# Fitting a Minibinder to the Aromatic Pocket of an Esterase

How does a small helical protein engage a site that is both oily and charged? Our target, an esterase from Bacillota, offers aromatic side chains among loops rich in acidic and basic residues. Covering the rings can be favorable, but any charge stripped of water along the way needs a new partner. The structures and outcomes we will follow are a model's predictions, plausible but untested by experiment.

Here is the target: MITFNADNKKVTVYPALAENRPVIYLTTYNDDGGEVYAALQKLNCPDFTLVTVCGLNWEAELSPWPAGNLFKYAEMFTGGADAYLNTLTQKIMPQAESKIHGKVLWRGLAGYSLAGLFTVYALYKTDLFSRAASMSGSLWYPQFKDFALANKMAAKPQYIYFSLGDRESKTRNAYLKTVQDCTEEIFTHCQSLGINTVYELNPGGHYRDIIKRSAAGINWILMRDE

And here is the starting binder, 81 residues long: MIEFLFEIARRIRGGTFSDSVFSRFLSHLPGDVQARAFVRYAEFQASVKSGSNFDDALDDFMDRLFDVLDDDDDDDHRRRR

The binder's first helix presents Phe6 to the aromatic pocket, while its fourth helix lays aspartates beside the target's Arg167 and Arg208. Every substitution is in the binder, and each variant is compared with its parent, the best design so far.

## 1. F6Y/D60F/H77W

We begin with F6Y/D60F/H77W, which is inferior to the starting design by the score. Binder Phe6 contacts target Tyr29, Trp58, Tyr112, Ser113, Tyr207 and Ile210; tyrosine keeps only Tyr29 and Ile210, perhaps because its hydroxyl is awkward to bury. The binder also loses Asp60's salt bridge to target Arg167, and its new Trp77 only grazes target Arg172. We cannot separate these effects.

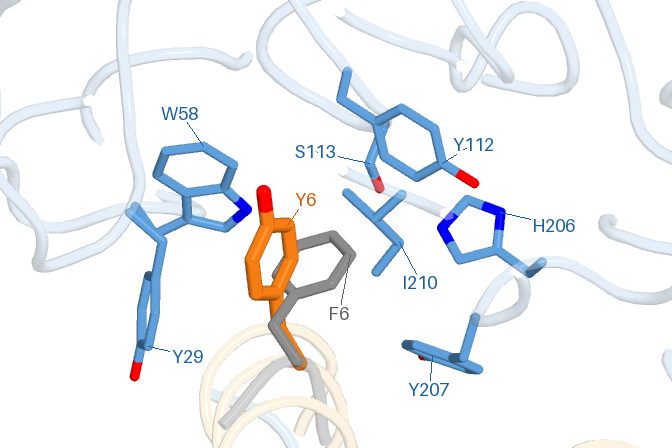
F6Y beside target Tyr29, Trp58 and Ile210, with the old side chain gray, the new one orange and target residues blue. The close-ups each come from a single predicted structure, whose polar contacts are dashed; the description keeps to bonds found in a majority of the models.

## 2. F6I/D55Y/D70H

By the score, F6I/D55Y/D70H is far inferior. The shorter, branched isoleucine retains only target Tyr207 and Ile210, probably leaving the pocket underfilled. On the binder's fourth helix, Tyr55 hardly reaches target Arg208, and His70 trades a hydrogen bond to target Asn173 for contact with Phe71.

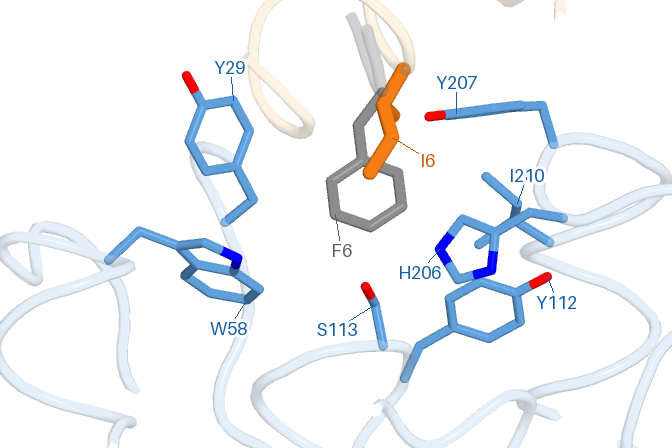
F6I among target Trp58, Tyr112, Tyr207 and Ile210.

## 3. F6W

F6W alone comes out about level with the parent. Tryptophan keeps the pocket's aromatic partners and target Ile210, though not Ser113. There appears to be room for a larger ring but no reward for it, so the starting design stays.

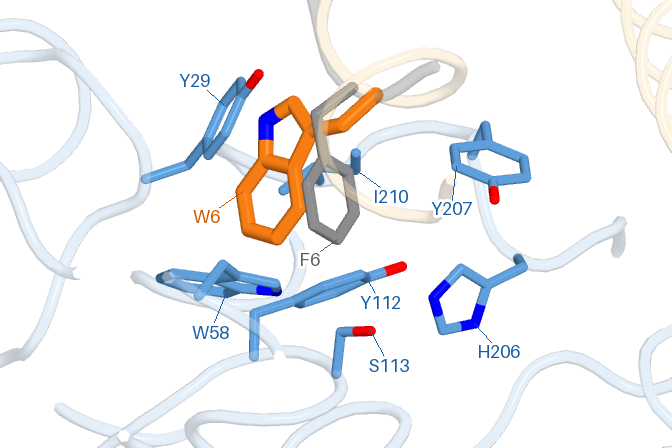
F6W with target Tyr29, Trp58, Tyr112 and Tyr207.

## 4. I2L/F6Y/E7L

With I2L/F6Y/E7L, the score is essentially unchanged, and the parent stands. Binder Tyr6 again gives up much of the pocket, but now hydrogen-bonds to target Asp31. Along the same helix, Leu7 settles against target Tyr29, while position 2 loses target Phe71. The gains may offset the losses.

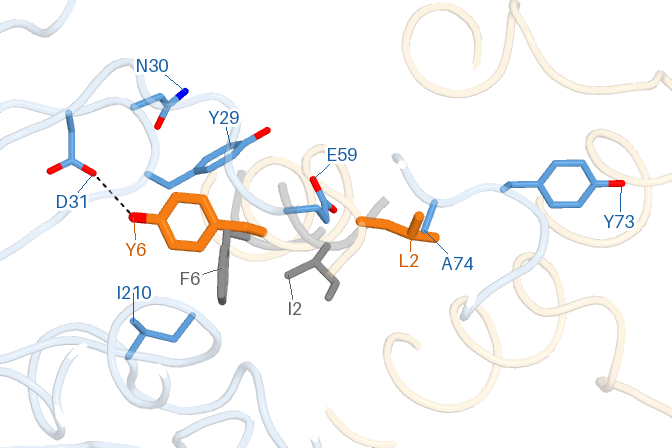
F6Y and I2L near target Tyr29, Asp31, Glu59 and Ile210.

## 5. P30V

The single substitution P30V proves inferior by the score. Pro30, in a binder loop, rests against target Tyr73, whereas valine only brushes it. Proline sits well on aromatic rings and restrains the backbone, and either property could matter. Binder Met1, Asp55 and Asp71 also lose packing contacts, suggesting that the effect spreads.

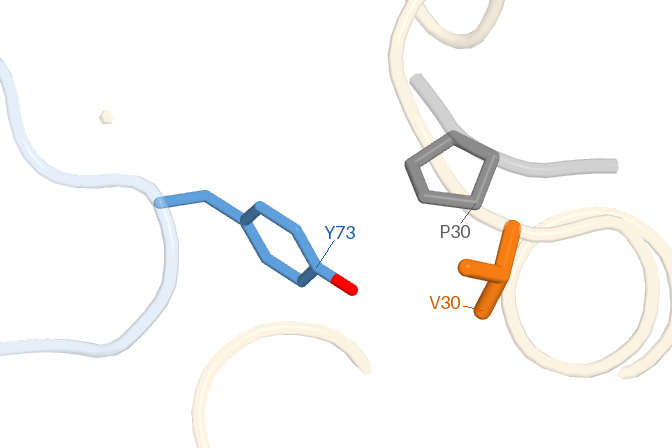
P30V next to target Tyr73.

## 6. E3G

E3G is superior by the score and becomes the parent. Glu3, on the binder's first helix, touches and hydrogen-bonds to target Tyr29 and Trp58, but brings its negative charge near target Glu59. Glycine surrenders those contacts and makes a backbone hydrogen bond to Glu59 itself. Relief of repulsion or crowding is a reasonable inference. Farther away, binder Leu69 and Asp71 pick up contacts with target Tyr73.

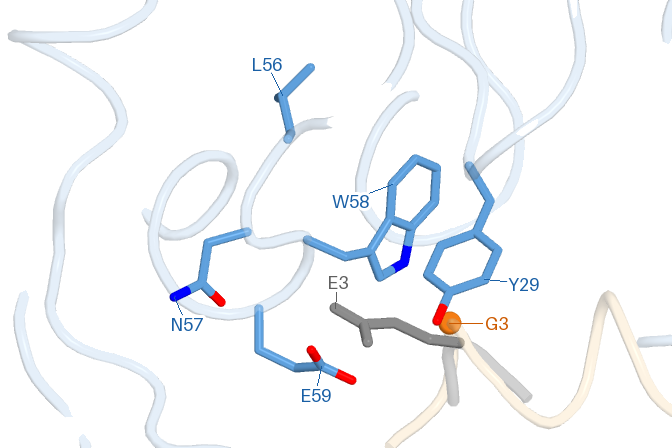
E3G alongside target Tyr29, Trp58 and Glu59.

## 7. G14R

Adding G14R makes no real difference to the score. Gly14, on the binder's first helix, has no lasting contact with the target, while arginine forms a salt bridge to target Glu35. Such a pair may only repay its cost in lost hydration and flexibility. The substitution is not kept.

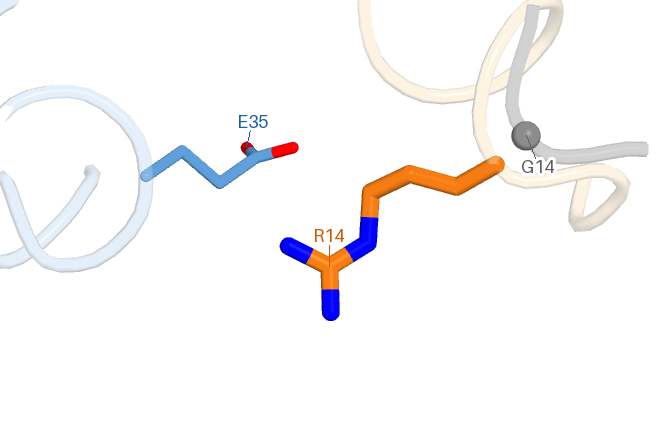
G14R and target Glu35.

## 8. M1W/G3K/P30M

Next comes M1W/G3K/P30M, far inferior to the parent by the score. Binder Trp1 adds contacts with target Lys72 and Tyr73, and binder Lys3 pairs with target Glu75. Against that, position 3 loses its hydrogen bond to target Glu59, binder Met30 scarcely meets Tyr73, and binder Asp71 loses its salt bridge to Lys72. The bulkier side chains may disturb how the binder sits against this target loop.

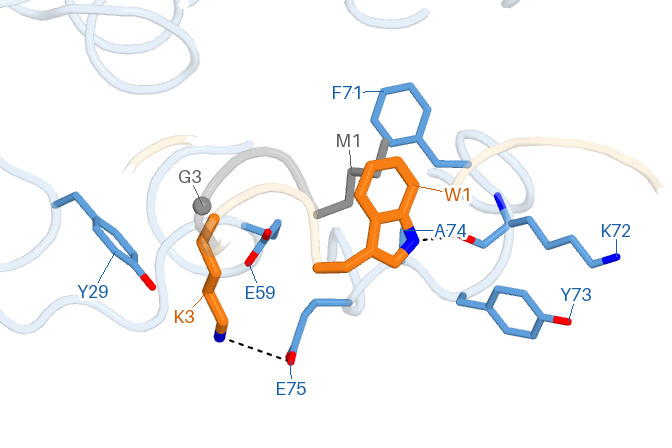
M1W and G3K near target Tyr29, Lys72, Tyr73 and Glu75, with the old binder overlaid on the new pose.

## 9. D55R/M62G/D71L

The score places D55R/M62G/D71L as far inferior. Binder Arg55 gains a salt bridge to target Asp209, but removing the Met62 side chain nearly erases its contact with target Tyr207, and glycine may loosen the fourth helix. Salt bridges from binder positions 71 and 59 to target Lys72 and Arg208 also disappear. Any of these losses could contribute.

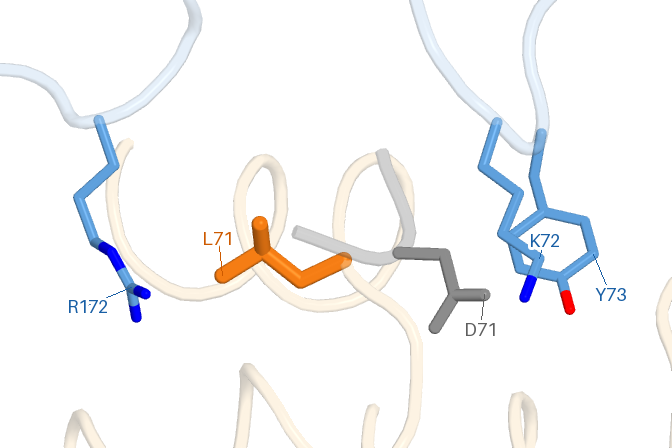
D71L with target Lys72, Tyr73 and Arg172.

## 10. L5I/F6M/V33N

L5I/F6M/V33N turns out inferior by the score. Binder Ile5 preserves leucine's contact with target Tyr207, and binder Met6 occupies the pocket but misses target Trp58 and His206, which the parent's Phe6 reaches. On the binder's third helix, Asn33 largely lets go of target Tyr73, which also loses its backbone hydrogen bond to binder Leu69. With both regions changed, no single substitution can be blamed.

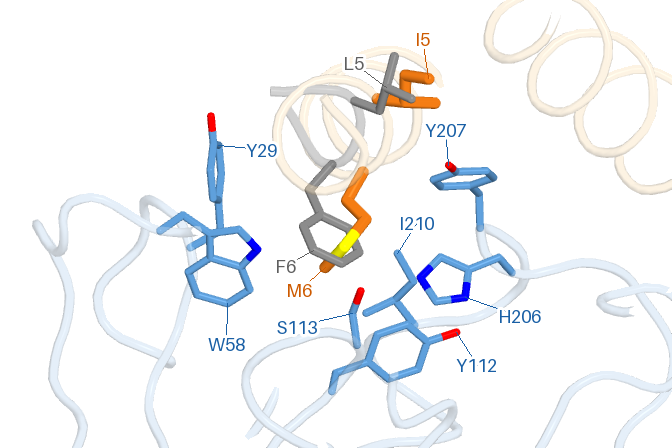
F6M and L5I amid target Trp58, Tyr112, His206 and Tyr207.

## 11. R13K/V33A/L69F

R13K/V33A/L69F roughly ties with the parent by the score and is set aside. Binder Lys13 replaces a hydrogen bond to the backbone of target Tyr207 with a salt bridge to Asp209. Target Tyr73 loses most of its contact with binder position 33 but gains the ring of binder Phe69, so one nonpolar surface may be standing in for another.

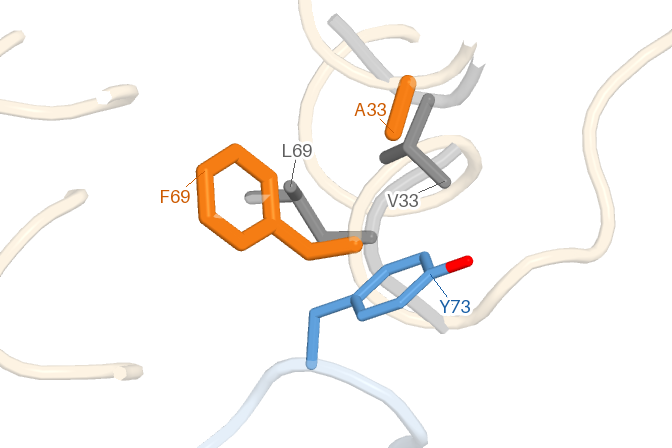
L69F and V33A around target Tyr73.

## 12. I2M

I2M is neither superior nor inferior by the score. The parent's Ile2 only skims target Glu59 and Tyr207, while methionine lies against target Phe71 and Ala74. However, binder Met1 loses its own contact with Phe71, so this looks like a handover between neighbors. We keep isoleucine.

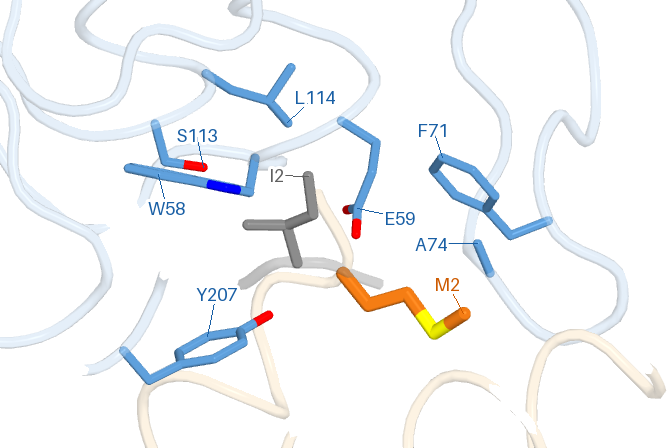
I2M near target Glu59, Phe71, Ala74 and Tyr207.

## 13. F6D/D59Y/L69E

For F6D/D59Y/L69E, the result is far inferior by the score. Binder Asp6 makes only glancing contact with the pocket, whose rings are a poor replacement for the water around a carboxylate. Binder Tyr59 spreads across target Arg167, Glu168 and residues 205 to 207, but forfeits the salt bridge to Arg208. Binder Glu69 loses the backbone hydrogen bond to target Tyr73, and the whole binder shifts.

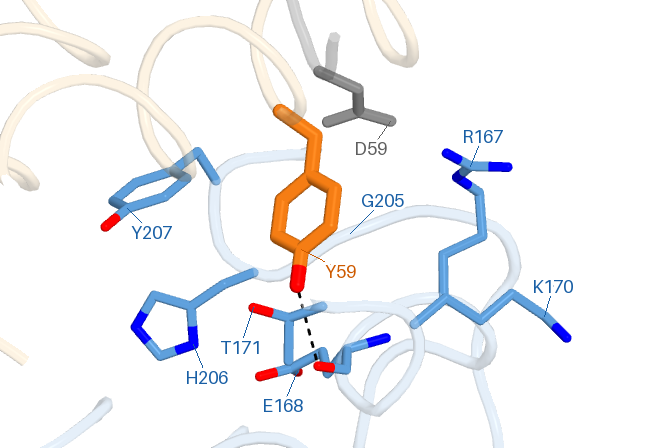
D59Y beside target Arg167, Glu168, Gly205, His206 and Tyr207.

## 14. F6M/D70N/H77W

By the score, F6M/D70N/H77W is superior, and all three substitutions carry forward. Flexible, nonpolar Met6 this time keeps target Trp58 along with Tyr112, Ser113, Tyr207 and Ile210, while binder Ile2 newly reaches target Leu114 and Trp140. Binder Asn70 hydrogen-bonds to the backbone of target Lys72, where aspartate bonded to Asn173. In the binder's tail, Trp77 gives up histidine's hydrogen bond to target Arg172 but lies across both Thr171 and Arg172. Notice that F6M and H77W each appear earlier in inferior variants, so the credit belongs to the combination.

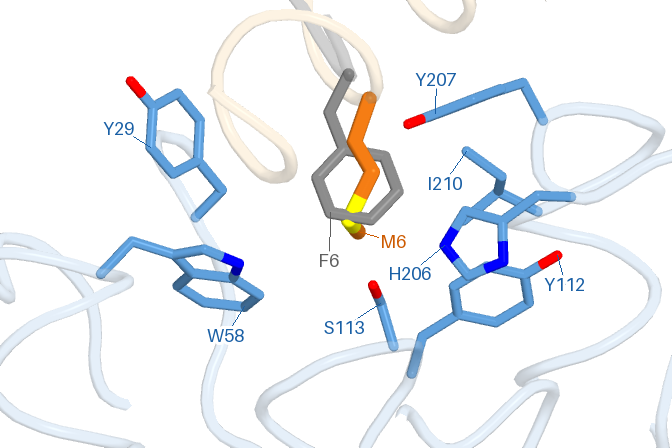
F6M among target Trp58, Tyr112, Ser113, Tyr207 and Ile210.

## 15. I2M/R10Q/H28S

I2M/R10Q/H28S scores about the same as its parent and is not adopted. Binder Met2 keeps isoleucine's partners and adds target Phe77. Binder Gln10 exchanges salt bridges with target Asp31 and Glu35 for contact with Ile210 and Ile211, possibly an even trade. Position 28, in a binder loop, has no stable partner on the target either way.

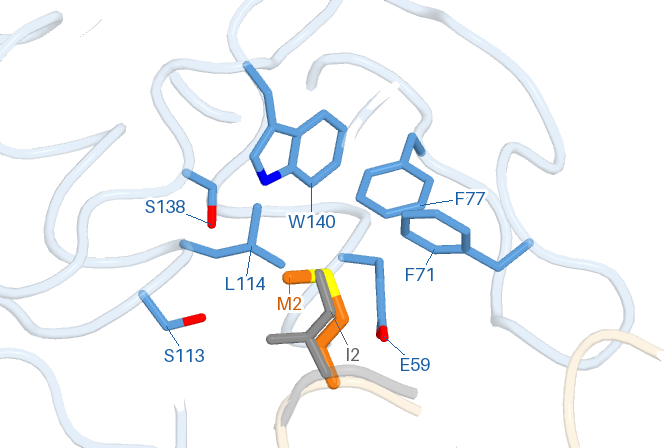
I2M with target Phe71, Phe77, Leu114 and Trp140.

## What this target asks of a binder

The best design overall is variant 14, carrying E3G/F6M/D70N/H77W. It is superior to the start by the score, and its interface is predicted with confidence.

Its sequence is: MIGFLMEIARRIRGGTFSDSVFSRFLSHLPGDVQARAFVRYAEFQASVKSGSNFDDALDDFMDRLFDVLNDDDDDDWRRRR

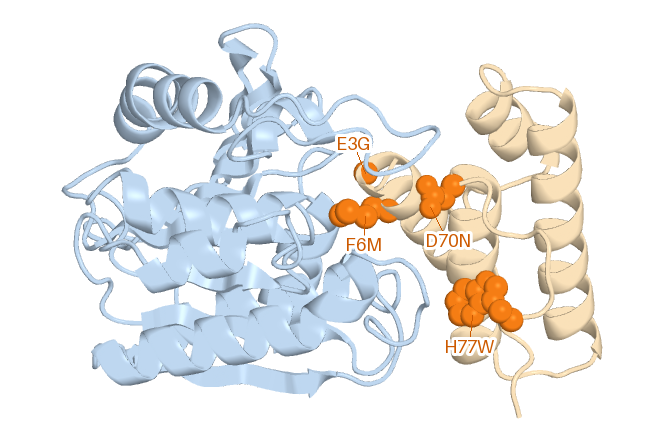
The final complex, with the target pale blue, the binder pale orange and side chains that differ from the start as orange spheres.

The predictions favor a sizable nonpolar side chain at binder position 6 that reaches target Trp58 and Tyr112: phenylalanine, tryptophan or, in suitable company, methionine. Isoleucine, aspartate and tyrosine engage less of that pocket. Position 2 accepts isoleucine or methionine, and position 3 does better with glycine than with a glutamate near target Glu59.

Around the pocket, the favored designs hold target Tyr207 with binder Leu5 and Met62, target Phe71 with binder Phe66, and target Tyr73 with binder Pro30 and its nonpolar neighbors. They keep binder aspartates 56, 59, 60 and 71 opposite the target's Arg208, Arg167 and Lys72. Binder Asn70 and Trp77 are supported only as a set with Met6.

The predictions argue against replacing Pro30 and, less cleanly, against putting charge in the pocket, crowding the amino terminus or stripping the fourth helix of its contacts. An extra salt bridge at the edge brings no clear gain by itself, so weigh each new contact against those it displaces.